A loop phenylalanine, lying just past a pair of helical glutamates, marks the binding site on the target, a DUF433 domain-containing protein from Jiangella. The binder is an antibody Fv. All structures and binding outcomes described here are computed, and none has been tested by experiment.

Target sequence: MCVCHPWHTEGVNGFDRITIEPGKMGGQPCIRGHRLTVEHLLRLIGAGWSLEQVQEEFPFIEAADLQQAIAYASFSVREFHLPVKQSA

Starting design: VH: EVQLVESGGGLVQPGGSLRLSCAASGYTFSDHTINWVRQAPGKGLEWVGWISTRTGRPTYAADFKRRFTFSLDTSKSTAYLQMNSLRAEDTAVYYCAKLLQYEEESNVLLSVWGQGTLVTVSS VL: DIQLTQSPSSLSASVGDRVTITCSASQDNVYVVNWYQQKPGKAPKVLIYFINELASGVPSRFSGSGSGTDFTLTISSLQPEDFATYYCQQLNSRPYTFGQGTKVEIK

Numbering is sequential along each chain and follows no antibody scheme. Binder residues are labeled VH or VL, and unlabeled residues belong to the target.

In the starting model, VH Leu100, VH Tyr102 and VH Leu109 of CDR-H3 gather around that phenylalanine, Phe58. VH Ser52 and VH Thr33 hydrogen-bond to the glutamates, Glu56 and Glu57 respectively, while the VL loops cover the stretch from His40 to Trp49. Each variant is compared with the baseline, the best design up to that point.

The variant with VH Tyr102 to Ile and VL Ile51 to Asn is expected to bind about as well as the baseline. VH Tyr102 hydrogen-bonds to His34 and rests against Phe58 and Phe60, whereas VL Ile51 in CDR-L2 only grazes Arg43. Neither replacement can be placed reliably, so the tie is unexplained. The starting design stays.

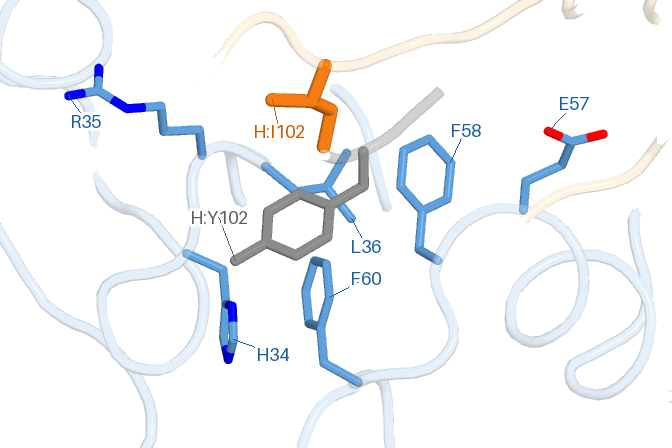
VH Tyr102 (gray) to Ile (orange), with target His34, Arg35, Leu36, Glu57, Phe58 and Phe60 in blue. These views use one predicted model apiece and draw its polar contacts as dashes; the text counts only contacts that most of the models share.

Changing VH Thr55 to Leu and VH Leu100 to Lys is predicted to hurt binding, and the pair is dropped. VH Thr55 in CDR-H2 scarcely reaches Glu56, while VH Leu100 lies against Phe58. A charged lysine may suit that aromatic neighbor poorly, but the new pose is uncertain and either change could be responsible.

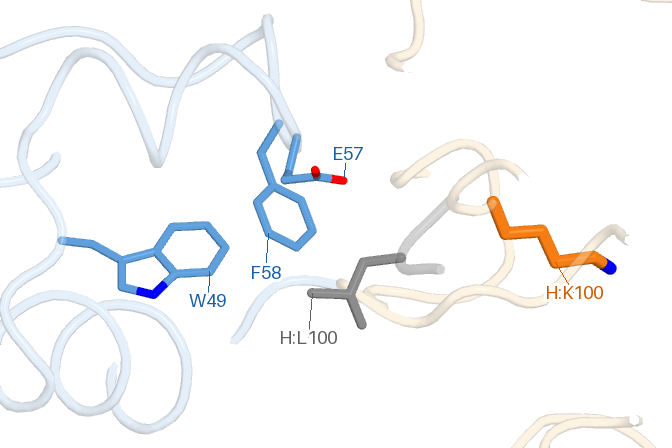
VH Leu100 to Lys, overlaid on the baseline pose, with target Trp49, Glu57 and Phe58.

With VH Arg54 to Tyr and VL Tyr49 to Lys, predicted binding is essentially unaffected. The CDR-H2 arginine only brushes Gln55, and the framework tyrosine has no lasting target contact, so there may be little to lose. The new side chains have no dependable placement, and the baseline stands.

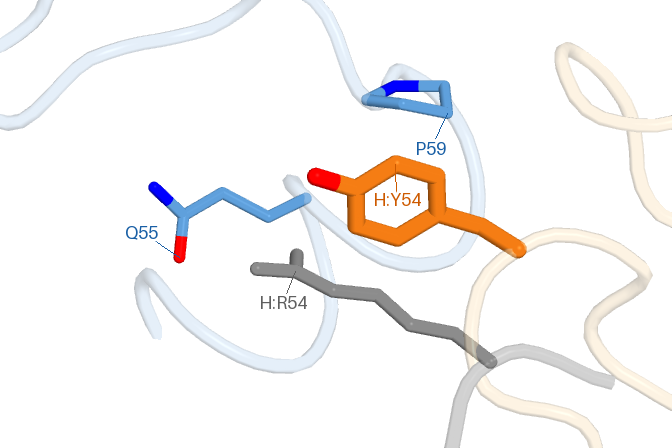
VH Arg54 to Tyr, with target Gln55 and Pro59.

For VH Asp31 to Tyr and VH Gln101 to Phe, predicted affinity is improved, and both are carried forward. In CDR-H1, the aspartate's packing on Pro59 gives way to light tyrosine contacts with Gln55, Glu56 and Pro59. VH position 101 in CDR-H3 has no steady contact before or after. Elsewhere, VH Arg54 gains a salt bridge to Glu56, and VH Tyr102 a hydrogen bond to the Arg35 backbone. Removing a negative charge near the glutamates may help, although neither change is tested alone.

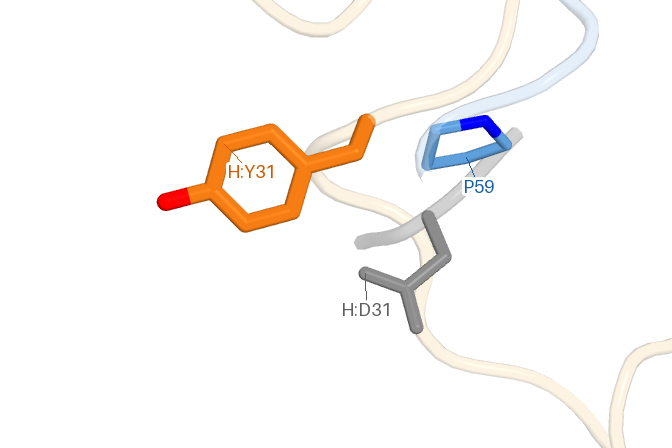
VH Asp31 to Tyr, with target Pro59.

The variant with VL Phe50 to His and VL Asn92 to Met is predicted to bind far less avidly than the baseline, and is set aside. The CDR-L2 phenylalanine covers His40 and Leu44, and the CDR-L3 asparagine sits against Ala47. A smaller, more polar histidine may cover this helix poorly, or methionine may crowd it; the model gives no trustworthy position for either.

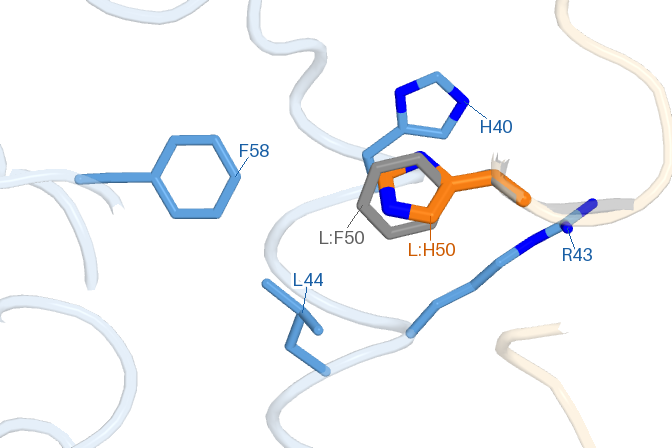
VL Phe50 to His, overlaid on the baseline pose, with target His40, Arg43, Leu44 and Phe58.

Changing VH Tyr102 to Trp and VL Asn92 to Tyr is predicted to hurt binding severely, and neither is kept. VH Tyr102 fits among His34, Arg35, Phe58 and Phe60, hydrogen-bonding to His34 and the Arg35 backbone, while VL Asn92 meets Ala47. Both replacements add bulk where contact already exists, so crowding is plausible, though their poses are unresolved.

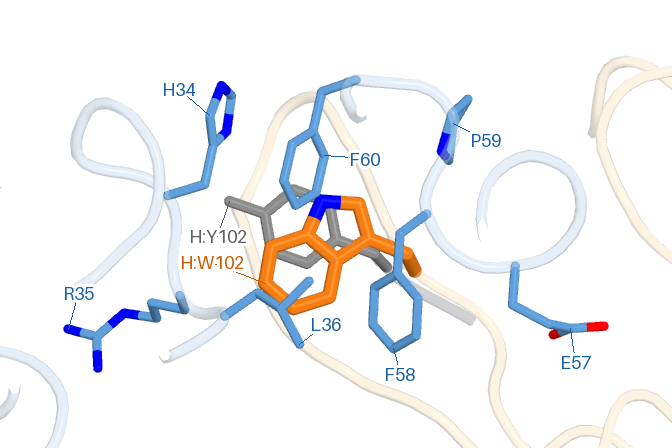
VH Tyr102 to Trp, with target His34 through Leu36 and Glu57 through Phe60.

With VH Thr33 to Ser and VH Thr55 to Ser, predicted binding improves, giving a new baseline. In CDR-H1, VH Ser33 keeps the hydrogen bond to Glu57, no longer packs against it, and adds a bond from its own backbone to Glu56. VH Ser55 gives up faint contacts with Glu52 and Glu56. The VH Thr53 backbone also bonds to Glu56, while the VH Arg54 salt bridge disappears. Shedding methyl groups may let the glutamate settle closer to the loop backbones.

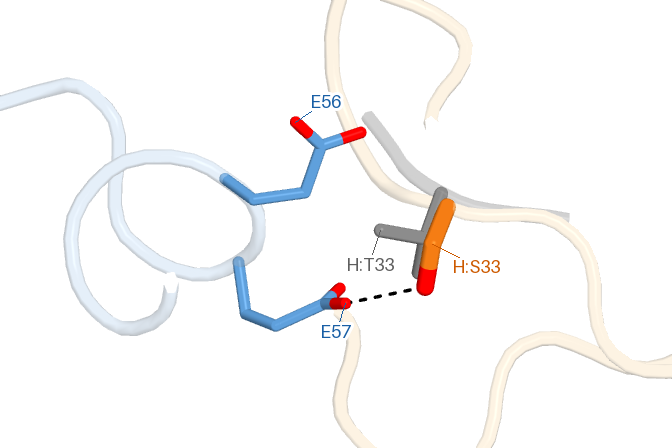
VH Thr33 to Ser, with target Glu56 and Glu57.

For VH Glu103 to Asp and VH Leu110 to Lys, predicted affinity is improved, and both are retained. Neither CDR-H3 position steadily touches the target in either form. The VH Ser33 backbone gains a hydrogen bond to Glu57, and VH Asn107 loses its packing against His34. An indirect effect on loop shape or charge is possible, but the contacts do not establish one.

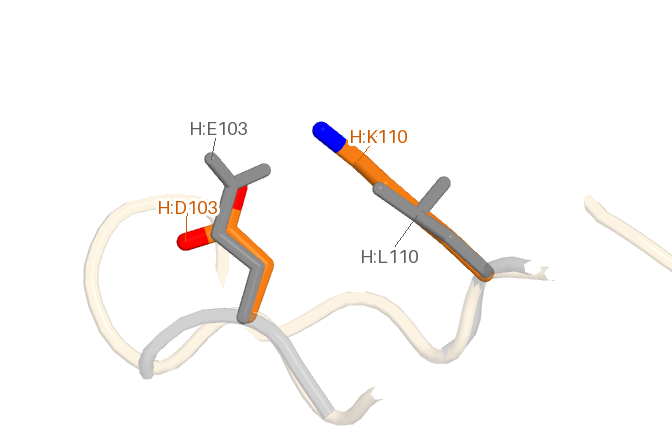
VH Glu103 to Asp and VH Leu110 to Lys, with no target residue close enough to draw.

The variant with VH Tyr31 to Lys and VH Val108 to Thr is predicted to bind more avidly than the baseline, and replaces it. Lysine lies against Pro59, as the tyrosine does by this stage, and its charge may complement the acidic helix nearby. VH position 108 in CDR-H3 remains without stable contact. VH Phe101 now packs against Glu57, and VH Tyr102 pairs backbone to backbone with it. In exchange, VH Leu100 leaves Trp49, and VH Asn107 loses hydrogen bonds to the Gly33 and Arg35 backbones.

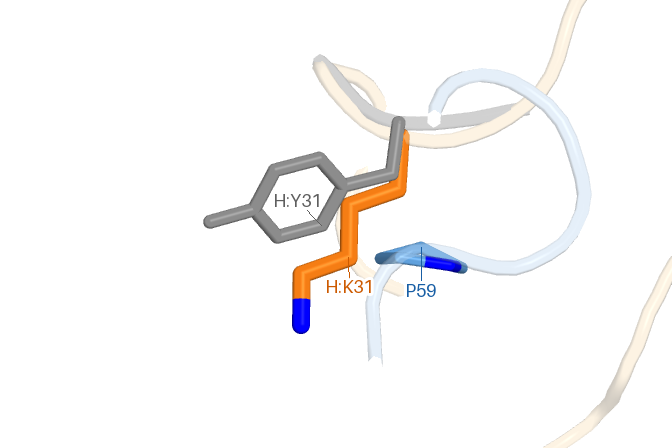
VH Tyr31 to Lys, with target Pro59.

Changing VH Ile34 to Met and VL Tyr96 to Arg is predicted to hurt binding severely, so the baseline holds. VH position 34 in CDR-H1 stays off the target. In CDR-L3, the tyrosine skims Trp49 and Gln53, whereas arginine presses on Trp49 and forms a salt bridge with Glu57. However, VH His32 loses its hydrogen bonds to the Glu56 and Glu57 backbones, and the VH Ser33 backbone releases Glu57. This CDR-H1 network may be worth more than the new charge pair.

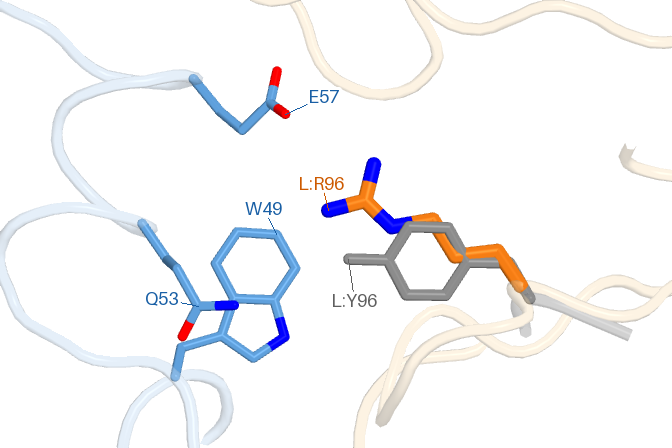
VL Tyr96 to Arg, with target Trp49, Gln53 and Glu57.

With VH Ile34 to Met and VL Asn52 to Asp, predicted binding suffers, and the pair is discarded. In CDR-L2, aspartate turns a marginal contact with Arg43 into a salt bridge, yet the same CDR-H1 bonds vanish. The methionine, again without target contact, may disturb the loop it sits in, although its effect is not isolated.

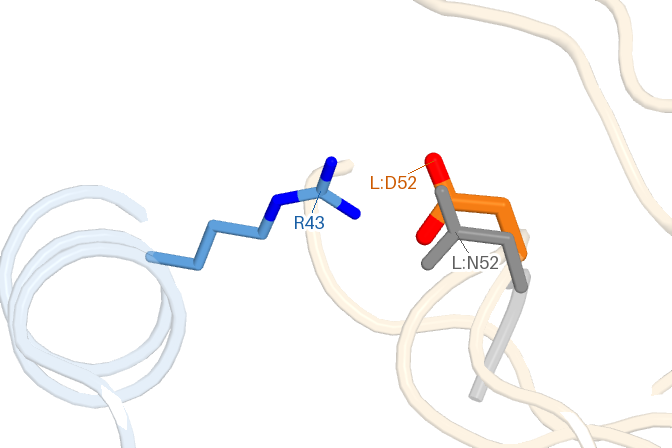
VL Asn52 to Asp, with target Arg43.

For VL Asn29 to Gly and VL Tyr96 to Arg, predicted affinity is heavily compromised, and neither is adopted. VL position 29 in CDR-L1 has no steady contact either way, and the arginine now merely grazes Trp49 and Glu57. VH Lys31 loses its packing on Pro59, and VH His32 its bonds to the glutamate backbones, again suggesting a loosened CDR-H1.

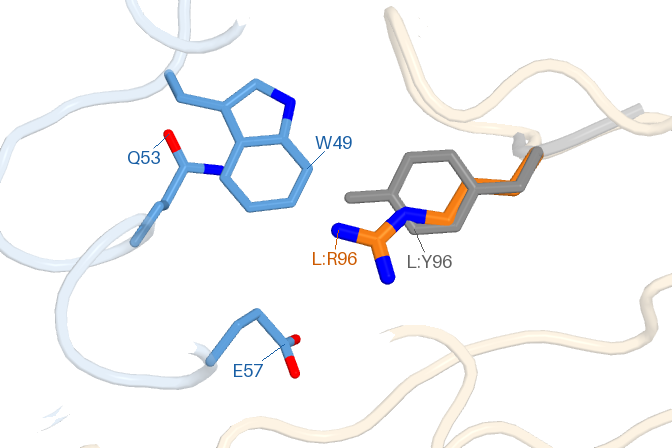
VL Tyr96 to Arg, beside target Trp49, Gln53 and Glu57.

The variant with VH Pro58 to Thr and VL Tyr96 to Arg is predicted to bind less avidly than the baseline, which is kept. The CDR-H2 position engages the target in neither form. Arginine leans on Trp49 without a salt bridge. New hydrogen bonds from VH Tyr102 to His34 and from VH Asn107 to the Arg35 backbone apparently fail to offset another loss of the CDR-H1 network.

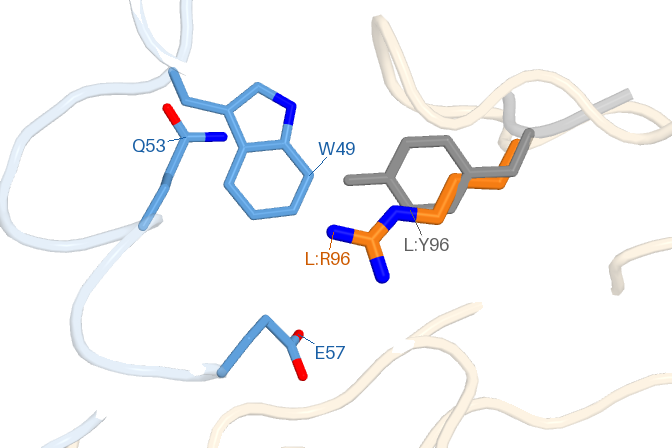
VL Tyr96 to Arg, shown with target Trp49, Gln53 and Glu57.

Changing VH Thr53 to Ala and VL Asn52 to Asp is predicted to hurt binding greatly, and both are dropped. Aspartate again pairs with Arg43, but the CDR-H2 backbone bond from VH position 53 to Glu56 is lost, along with the CDR-H1 network. Since alanine has the same backbone atoms, the threonine side chain may serve to hold the loop in position.

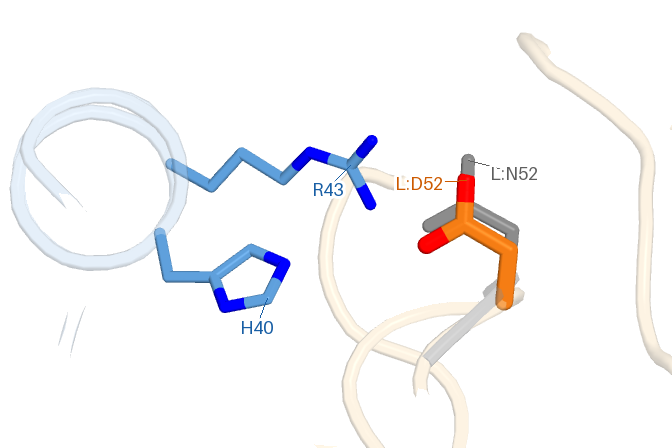
VL Asn52 to Asp, with target His40 and Arg43.

With VL Val33 to Leu and VL Tyr96 to Arg, predicted binding suffers badly, leaving the baseline in place. The CDR-L1 position has no persistent contact before or after. Arginine packs against Trp49 and pairs with Glu57, and the CDR-H1 bonds are lost. Its poor showing with different partners implicates the arginine, perhaps through disturbance around Glu57, though the same bonds also break in variants without it.

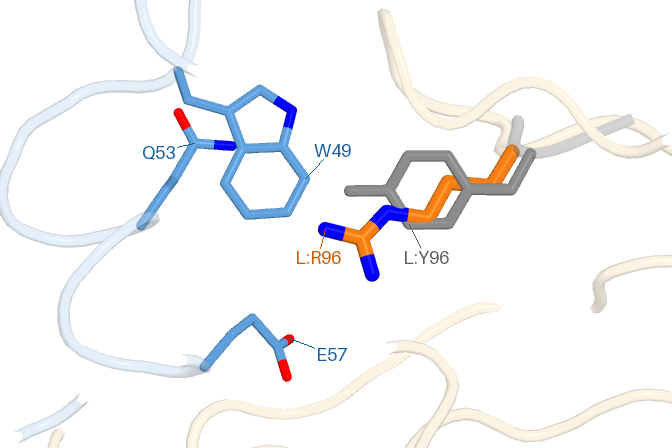
VL Tyr96 to Arg, near target Trp49, Gln53 and Glu57.

For VH Thr53 to Asp and VH Leu100 to Gln, predicted affinity is sharply compromised, and the variant is set aside. The backbone bond from VH position 53 to Glu56 disappears with aspartate as it does with alanine, so charge repulsion is unlikely to be the whole explanation. Polar glutamine trades leucine's packing on Phe58 for glancing contacts with Leu44, Trp49, Glu57 and Phe58. The CDR-H1 network is also lost.

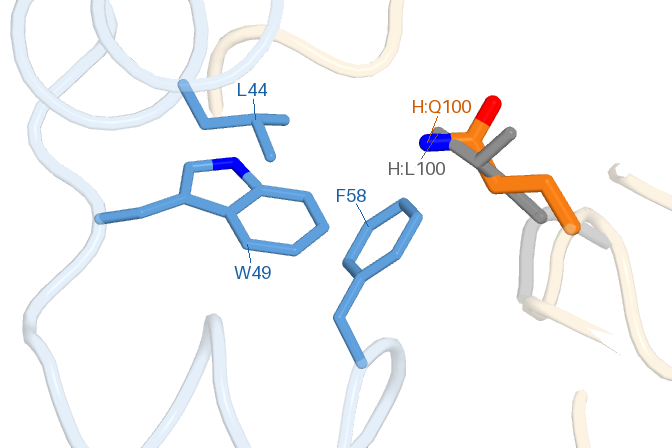
VH Leu100 to Gln, with target Leu44, Trp49 and Phe58.

The variant with VH Leu100 to Pro and VH Lys110 to Leu is expected to bind far less avidly than the baseline, and is not kept. Proline loses the Phe58 contact and may distort CDR-H3, while the restored leucine, like the lysine, stays off the target. VH Glu104 gains packing on His34 and VL Glu53 a hydrogen bond to His40, but the CDR-H1 network breaks.

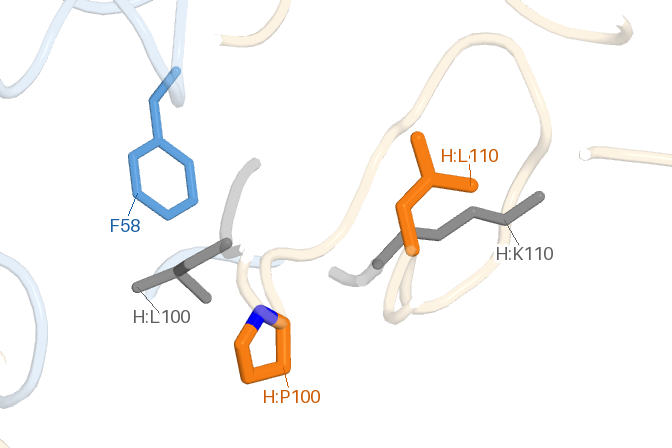
VH Leu100 to Pro and VH Lys110 to Leu, with target Phe58.

The best design overall is the baseline established by VH Tyr31 to Lys and VH Val108 to Thr.

Final design: VH: EVQLVESGGGLVQPGGSLRLSCAASGYTFSKHSINWVRQAPGKGLEWVGWISTRSGRPTYAADFKRRFTFSLDTSKSTAYLQMNSLRAEDTAVYYCAKLLFYDEESNTLKSVWGQGTLVTVSS VL: DIQLTQSPSSLSASVGDRVTITCSASQDNVYVVNWYQQKPGKAPKVLIYFINELASGVPSRFSGSGSGTDFTLTISSLQPEDFATYYCQQLNSRPYTFGQGTKVEIK

It differs from the start only in VH, which now carries Lys31, Ser33, Ser55, Phe101, Asp103, Thr108 and Lys110. Its predicted binding is far better than that of the starting design, and its interface is modeled with moderate confidence.

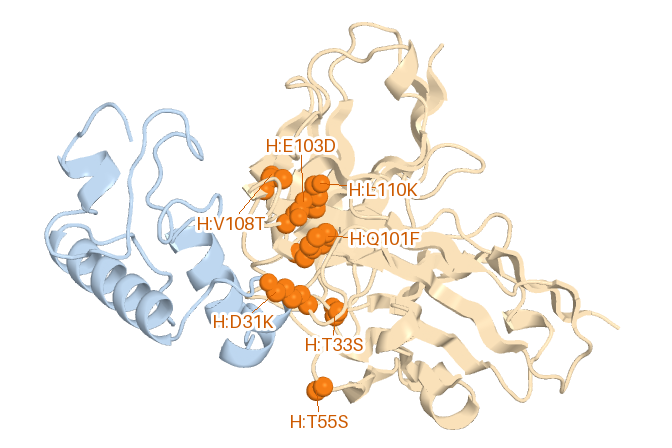
The final complex, with the target pale blue, the binder pale orange and side chains that differ from the start as orange spheres.

The predictions favor a binder that holds Glu56 and Glu57 through hydrogen bonds, many involving backbone atoms. These come from VH His32, the hydroxyl-bearing VH Ser33, VH Ser52 and VH Thr53, and the backbone of VH Tyr102, with VH Lys31 alongside on Pro59. Around Phe58, they favor nonpolar packing from VH Leu100, joined by VH Leu109 and VH Tyr102, although isoleucine appears tolerated at the last position. On the His40 to Ala47 helix, they favor keeping the aromatic VL Phe50 and the compact VL Asn92.

Because the changes come in pairs, individual assignments remain inferences. With that limit, the predictions argue against lysine, glutamine or proline at VH position 100, alanine or aspartate at VH position 53, methionine at VH position 34, and added bulk at VL position 92 or VH position 102. They also disfavor VL Arg96 and VL Asp52, whose new salt bridges never come with better predicted binding in variants that lose the hydrogen bonds around the two glutamates.